Side-chain swaps in an antibody Fv against a TipAS domain

Target, the TipAS antibiotic-recognition domain-containing protein of Terrisporobacter petrolearius: MLEECNSIFQELTDNMGSGAESQVIQELLIKWHQSLQYFYEPSLEVLRGLGKIYSYDPEFRKVFEAIDPELPNFPQSSINCYVDELEMRWLESQYEVLQE

Starting Fv, heavy and light variable domains: VH: EVQLVESGAEVKKPGASVKVSCKASGYISSVAIMHWVRQAPGQRLEWMGWILFGFGDTKYSQKFQDRVTITRDTSASTAYMELSSLRSEDTAIYYCARALDPNNPFNPFSHLHVLAYWGQGTLVTVSS VL: QSALTQPASVSGSPGQSITISCTGTSSFNLDEKPVSWFQQHPGKAPKLMLYDVSKRPSGVSSRFSGSKSGNTASLTISGLQAEDEADYYCSSDAGSGRVVFGGGTKLTVL

Folding the sequences together gives this model.
């Protein structure tokens, strides 16, 4: 779990050039989300808040800046894209239920 | 150095509610996890629930979920536990405890289960 | 009925080593789960002695050690001292963000 999260983070930095919406980034975020779910299922608000913390909280930001100066701003953008997709899938499922 | 100071002892009648506070010294991270644990006289520790301090998300023990509410005031660095519909068997010492800081910044919940810092306890007595 | 079973009491003499066990039940398997241990003196709050099976927080004596084999975790206290006389609780991750405690073990130093 700990080692897996560090590997996911390194892969995120290696693939930043693909963009926040890219399939490779979004698949990494699925793995990250699954690593959190091992302990408990966070709300979508918490997921967005983690992205903000990783990009702007000085304690977390300096960990990411030591790896890549561009990384701290990227986590929030990519996580927001991920959560936006989760919300859209939830809305789509509610539409299917209501139409029957 | 983390210090947790709880509110004073309470005496309540059956059917009432009690609200215990737990004030932390200094700054509390938005991802800090604050637990509540009780212990009846001569009995084992019982986990009641926790709150994710900055976000307000909670998890409750199945035993207490219908009667317990955990809240917080971020500006006061304080968590609260309210137990309703009190019975004599709710007489116990109520502790707050803070989870150990995570060992991995990418997963702030990795030490959710590690109750590292404890308040001094609040005795709640329920009698008629 | 705790999901974690501990002996009700153990005893030892000063200078000896003792071990306190913490075993999961048929419905709760400790294998692959973290374990914490707490010491509680009468009238005091619990104190974290070990976490993640064997890790000691700052300020905890190296006389306290932990291990786990399969469904059983163990707390070992070497060089037993009178001040070690207390109640000891194990705890673990009960899944889905929940926490569980063992029933506790009273350690007597004779």
């Amino acid at each position: 779990m700990l080692e897996e999260c560090n590997s996911i983070f390194q892969e995120l930095t290696d693939n930043m050039g693909s963009g926040a919406e890219s399939q490779v980034i979004q698949e990494l975020l699925i793995k990250w989300h699954q690593s959190l779910q091992y302990f408990y299922e966070p709300s979508l608000e918490v997921l967005r808040g983690l992205g903000k913390i990783y990009s702007y909280d000085p304690e977390f930001r300096k960990v990411f800046e030591a790896i890549d100066p561009e990384l701290p701003n990227f986590p929030q953008s990519s996580i927001n894209c991920y959560v936006d997709e989760l919300e859209m899938r939830w809305l789509e499922s509610q539409y299917e239920v209501l139409q029957e | 150095e983390v210090q947790l100071v709880e509110s004073g002892a309470e005496v309540k009648k059956p059917g009432a509610s009690v609200k215990v506070s737990c004030k932390a010294s200094g700054y509390i991270s938005s991802v800090a996890i604050m637990h509540w644990v009780r212990q009846a006289p001569g009995q084992r520790l019982e986990w009641m629930g926790w709150i994710l301090f900055g976000f307000g998300d909670t998890k409750y023990s199945q035993k207490f979920q219908d009667r317990v509410t955990i809240t917080r005031d971020t500006s006061a660095s304080t968590a609260y536990m309210e137990l309703s519909s009190l019975r004599s068997e709710d007489t116990a010492i109520y502790y707050c405890a803070r989870a150990l800081d995570p060992n991995n910044p990418f997963n702030p919940f990795s030490h959710l289960h590690v109750l590292a810092y404890w308040g001094q306890g609040t005795l709640v007595t329920v009698s008629s | 009925q705790s999901a974690l079973t501990q002996p009700a009491s153990v005893s030892g003499s000063p200078g000896q080593s003792i071990t306190i066990s913490c075993t999961g039940t048929s419905s709760f398997n400790l294998d692959e789960k973290p374990v914490s241990w707490f010491q509680q003196h009468p009238g005091k709050a619990p104190k974290l002695m070990l976490y993640d099976v064997s890790k000691r927080p700052s300020g905890v004596s190296s006389r306290f050690s932990g291990s786990k084999s399969g469904n059983t975790a163990s707390l070992t206290i070497s060089g037993l001292q009178a001040e070690d006389e207390a109640d000891y609780y194990c705890s673990s991750d009960a899944g889905s963000g929940r926490v569980v405690f063992g029933g506790g073990t009273k350690l007597t130093v004779l």

The site is a largely hydrophobic helical surface that includes target Phe9, Leu36, Phe39, Val46, Leu50, Ile53 and Phe60, with a loop running from Tyr40 to Ser43. In the starting design, CDR-H3 stretches from Phe9 to that loop, CDR-H2 covers Tyr40, Ser43, Val46 and Ile53, and CDR-L3 reaches the backbone of Phe39.

Every structure and binding outcome here is a computational prediction, not a measurement. Numbering is sequential along each chain. Binder residues are marked heavy or light, and unmarked residues are the target's. Each mutant is built on and compared with the baseline, the best design so far.

Heavy Phe109Ile + heavy Leu112Gln, both in CDR-H3, is predicted to weaken binding. The phenylalanine spans target Leu36, Phe39, Tyr40 and Pro42, whereas the isoleucine holds only Leu36. The glutamine lies against Phe39, where the leucine only grazed Tyr40. Lost nonpolar coverage or a polar amide beside an aromatic ring could be responsible.

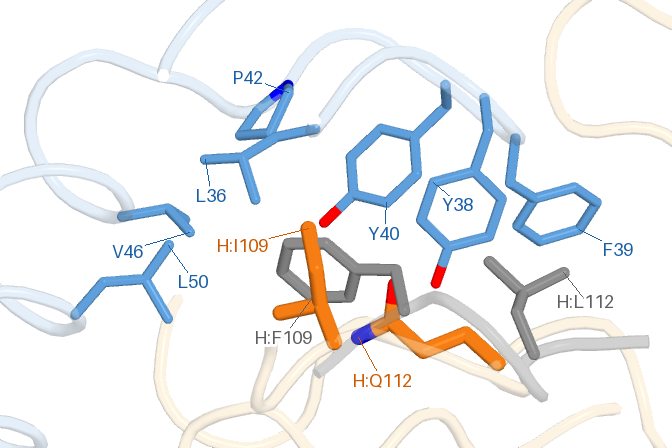
Heavy Phe109Ile + heavy Leu112Gln near target Leu36, Phe39, Tyr40 and Pro42, with old side chains gray, new ones orange and target residues blue. The close-ups each come from a single predicted structure, whose polar contacts are dashed; some don't hold up in repeat predictions, and the text doesn't count them.

Heavy Ser110Met + light Gly97Trp underperforms in silico. The methionine meets target Phe39, as the serine does. The tryptophan, in CDR-L3, still hydrogen-bonds to the Phe39 backbone and spreads over Phe39, Tyr40 and Glu41. The added contact does not explain the loss, though crowding is possible.

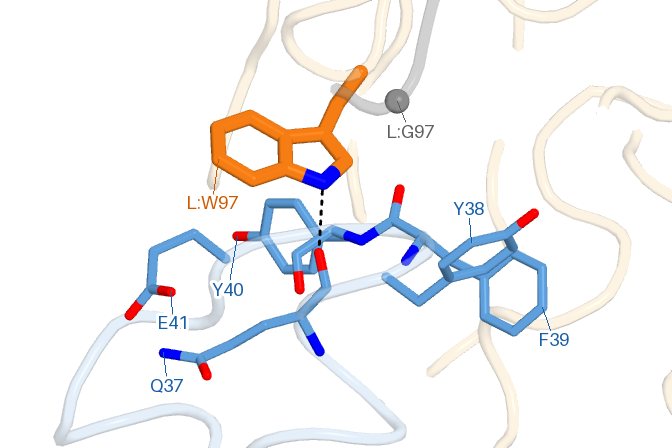
Light Gly97Trp beside target Phe39, Tyr40 and Glu41.

Heavy Asp57Glu, in CDR-H2, is expected to enhance affinity. Aspartate hydrogen-bonds only to target Ser43. Glutamate bonds to Tyr40 and to both the side chain and backbone of Ser43, and it rests against Val46. The extra methylene seems to carry the carboxylate within reach of more donors. This mutant becomes the baseline.

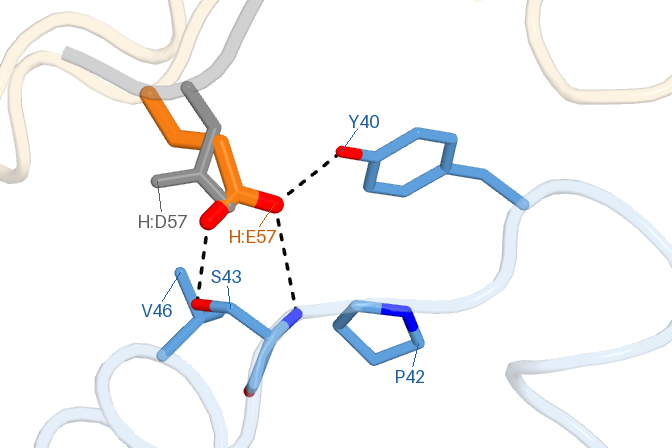
Heavy Asp57Glu with target Tyr40, Ser43 and Val46.

Heavy Glu57Gln is predicted to reduce affinity. Glutamine keeps the bond to target Tyr40 and the contact with Val46, but loses Ser43. Since its length is similar, the likely difference is that a carboxylate accepts hydrogen bonds at both oxygens, while an amide has just one.

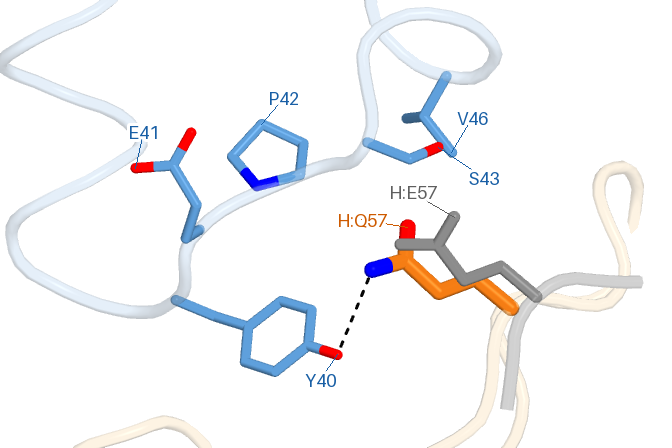
Heavy Glu57Gln with target Tyr40, Ser43 and Val46.

Heavy Ser30Trp + heavy Gly54Tyr outperforms the baseline in silico. In CDR-H1, the serine only brushes target Ile53, while the tryptophan covers Leu50, Ile53 and Tyr54. In CDR-H2, the tyrosine adds an Ile53 contact that the glycine lacks. Burying this hydrophobic helix face plausibly helps, although the credit cannot be divided. Both swaps join the baseline.

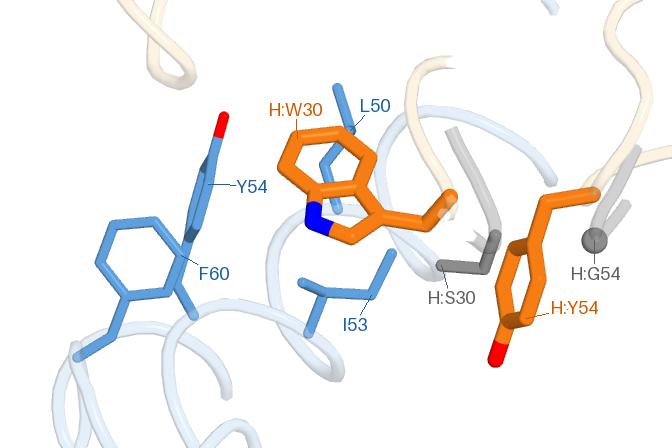
Heavy Ser30Trp + heavy Gly54Tyr against target Leu50, Ile53 and Tyr54.

Heavy Tyr54Arg + heavy Pro108Phe is predicted to be damaging. The arginine gives up target Ile53. The phenylalanine, in CDR-H3, engages Leu50, Ile53, Tyr54 and Phe60, far more than the proline's glancing touch, but heavy Trp30 loses Leu50 and target Tyr54. The two rings may be competing for one surface.

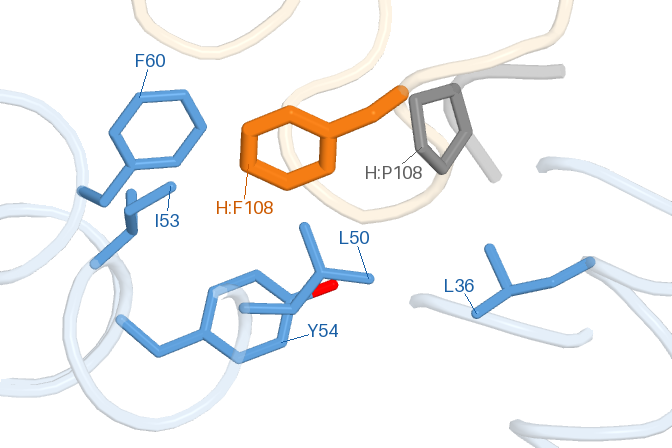
Heavy Pro108Phe among target Leu50, Ile53, Tyr54 and Phe60.

Heavy Trp50Tyr, in CDR-H2, leaves predicted binding about the same. Either ring rests on target Tyr40, so the smaller aromatic appears sufficient. The baseline keeps tryptophan.

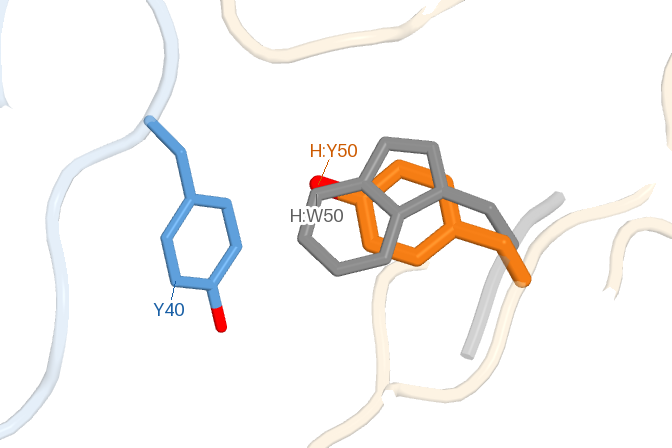
Heavy Trp50Tyr next to target Tyr40.

Heavy Trp30Arg + light Val99Ile is predicted to be tolerated, with no clear gain. The arginine keeps target Ile53 and trades Leu50 and Tyr54 for a salt bridge to target Asp57, which may offset the lost packing. Light position 99 has no stable contact either way. Neither swap is retained.

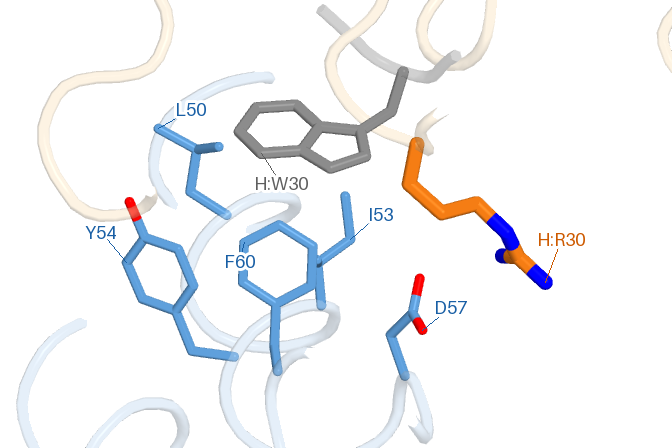
Heavy Trp30Arg near target Leu50, Ile53, Tyr54 and Asp57.

Light Asp93Leu, in CDR-L3, is expected to leave affinity essentially unchanged. Unlike the aspartate, the leucine reaches target Phe39, and heavy Leu112 also settles on that ring. Meanwhile light Ser96 loses its backbone bond to Phe39 and its contact with Tyr40, so the changes may cancel. The baseline stands.

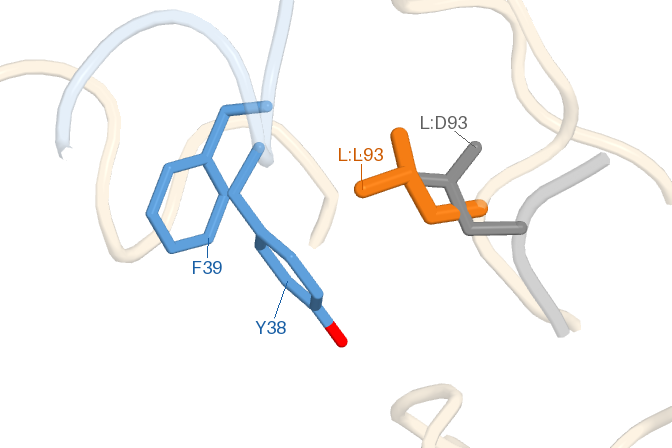
Light Asp93Leu beside target Tyr38 and Phe39.

With heavy Phe106Pro + light Ser96Pro, binding is predicted to weaken. At the CDR-H3 tip, the proline keeps target Asn6 and Phe9 but loses the ring's packing against Tyr54 and Phe60, and the backbone bond moves from Trp32 to Tyr54. The light-chain proline, which has no amide hydrogen, loses the backbone bond to Phe39. Either loss could matter.

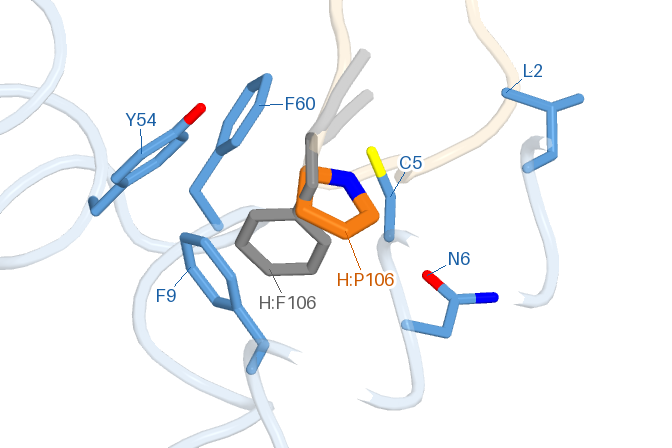
Heavy Phe106Pro with target Asn6, Phe9, Tyr54 and Phe60.

Heavy Trp30Lys performs on a par with the baseline in silico. Like arginine, lysine lets go of target Leu50 and Tyr54, holds Ile53 and pairs with target Asp57. A long cationic side chain thus seems a fair substitute for the ring. Tryptophan stays.

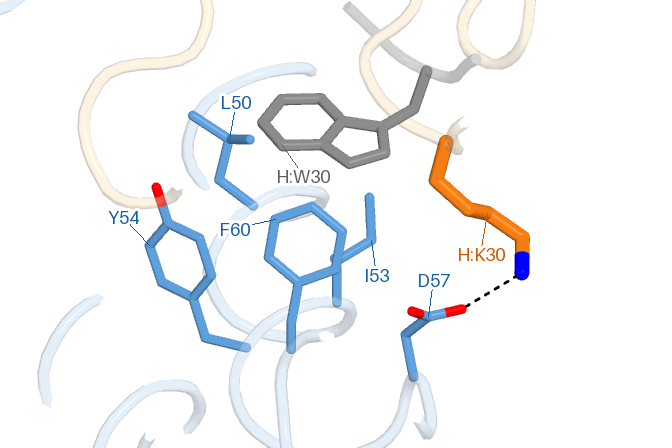
Heavy Trp30Lys near target Leu50, Ile53, Tyr54 and Asp57.

Heavy Ser110Thr + light Gly97Thr is expected to reduce affinity sharply. The heavy threonine still meets target Phe39, and the light one gains Tyr40 where the glycine only skimmed Phe39. Farther off, heavy Trp30 and heavy Pro105 both lose their hold on target Tyr54. The local contacts do not account for so large a drop, but branched side chains might distort these loops.

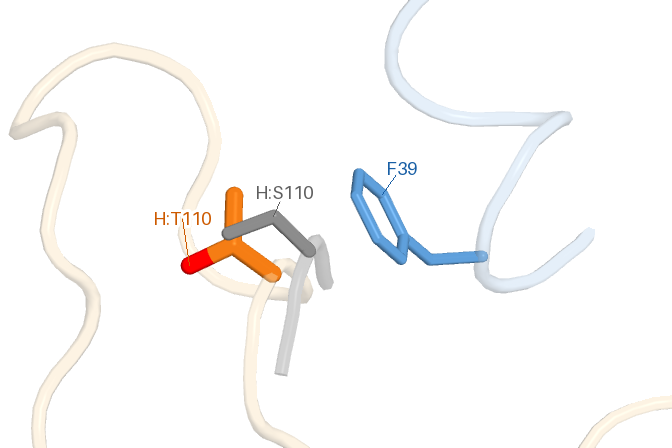
Heavy Ser110Thr beside target Phe39.

Heavy Phe109Ile + light Asp93Leu is predicted to strengthen binding. The isoleucine gives up target Pro42 but this time keeps Leu36, Phe39 and Tyr40, while light Leu93 and heavy Leu112 both close on Phe39. The light swap alone is neutral on this baseline, so the isoleucine appears to help in its company, perhaps by letting aliphatic side chains fit around Phe39. The earlier isoleucine mutant lacked both leucines. The pair enters the baseline.

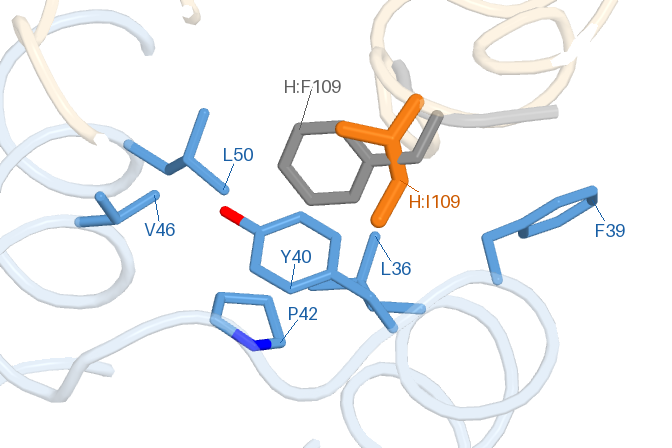
Heavy Phe109Ile with target Leu36, Phe39, Tyr40 and Pro42.

Heavy Trp50Ala + heavy Leu52Val underperforms badly in silico. The alanine no longer reaches target Tyr40, and the valine loses Val46 and only grazes Tyr40. Heavy Lys59 and heavy Leu112 pick up Tyr40, apparently without making up the loss. Shrinking both CDR-H2 residues probably leaves a gap.

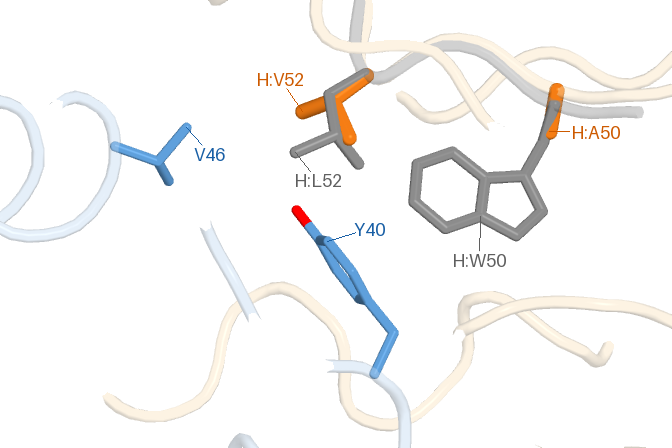
Heavy Trp50Ala + heavy Leu52Val facing target Tyr40 and Val46.

Heavy Glu57Gly + heavy Ile109Leu is predicted to be severely damaging. Glycine forfeits the hydrogen bonds to target Tyr40 and Ser43, and the leucine exchanges Phe39 for Leu50. Heavy Trp30 also shifts away from Leu50 and target Tyr54. The glutamine result makes the missing carboxylate a likely cause, though the leucine may contribute.

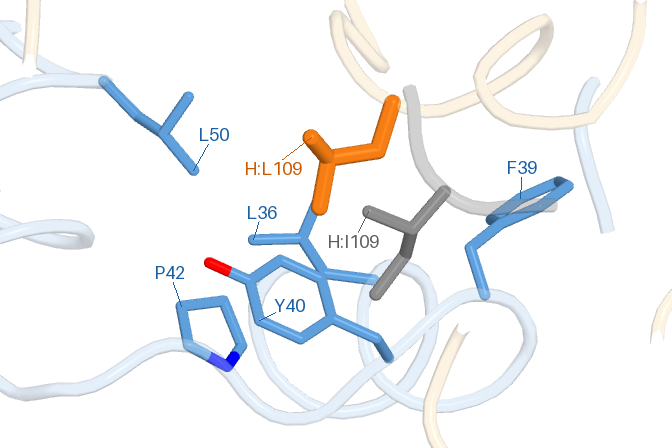
Heavy Ile109Leu among target Leu36, Phe39, Tyr40 and Leu50.

For heavy Phe55Ile + heavy Glu57Asp, a large fall in affinity is expected. In CDR-H2, the isoleucine touches the same target residues as the phenylalanine: Val46, Gly49, Leu50 and Ile53. The aspartate bonds to Tyr40 but not Ser43, again suggesting that it is too short to serve both. The smaller hydrophobe may add to the cost.

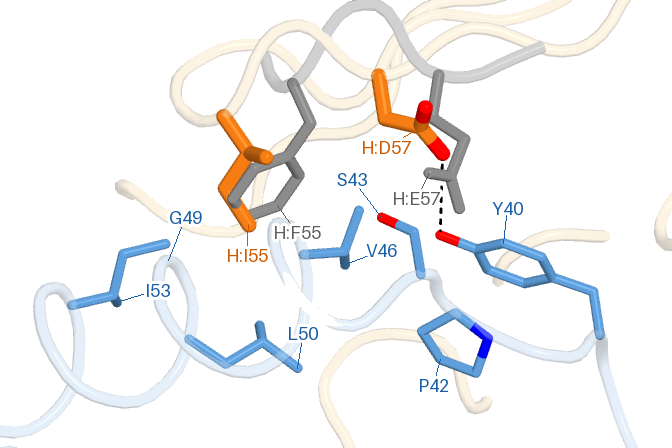
Heavy Phe55Ile + heavy Glu57Asp near target Tyr40, Ser43, Val46 and Ile53.

The best design carries heavy Ser30Trp + heavy Gly54Tyr + heavy Asp57Glu + heavy Phe109Ile + light Asp93Leu. It far outperforms the start in silico, and its interface is predicted with confidence.

Final Fv: VH: EVQLVESGAEVKKPGASVKVSCKASGYISWVAIMHWVRQAPGQRLEWMGWILFYFGETKYSQKFQDRVTITRDTSASTAYMELSSLRSEDTAIYYCARALDPNNPFNPISHLHVLAYWGQGTLVTVSS VL: QSALTQPASVSGSPGQSITISCTGTSSFNLDEKPVSWFQQHPGKAPKLMLYDVSKRPSGVSSRFSGSKSGNTASLTISGLQAEDEADYYCSSLAGSGRVVFGGGTKLTVL

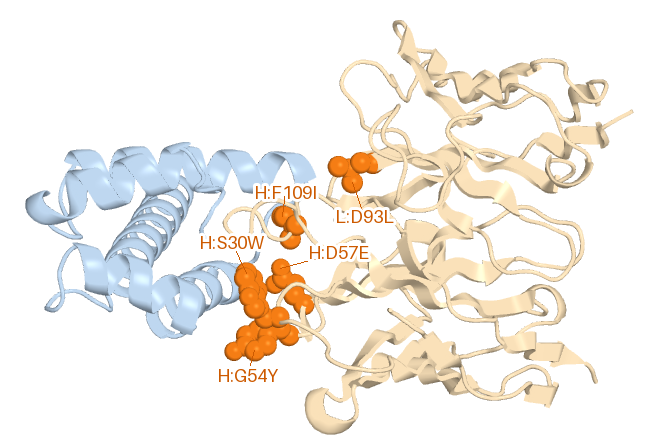
The final complex, with the target pale blue, the binder pale orange and side chains that differ from the start as orange spheres.

The predictions favor broad hydrophobic coverage with a well-placed polar anchor. The clearest preference is for glutamate at heavy 57, bridging target Tyr40 and Ser43, over aspartate or glutamine. Beside it they favor an aromatic at heavy 50, tryptophan or tyrosine, with heavy Leu52 on Val46. The helix face around Ile53 suits heavy Trp30, heavy Tyr54 and heavy Phe55, although arginine or lysine at heavy 30 does about as well, probably by reaching target Asp57.

Around target Phe39, the predictions favor heavy Ile109 together with light Leu93, alongside heavy Leu112. Toward Phe9 and Phe60, they favor keeping heavy Phe106. With the caution that these come from paired swaps, they disfavor enlarging heavy Ser110 and light Gly97, shrinking heavy 50 and 52, a bulky ring at heavy 108, and prolines at heavy 106 and light 96. Added contact alone is no guarantee of better predicted binding.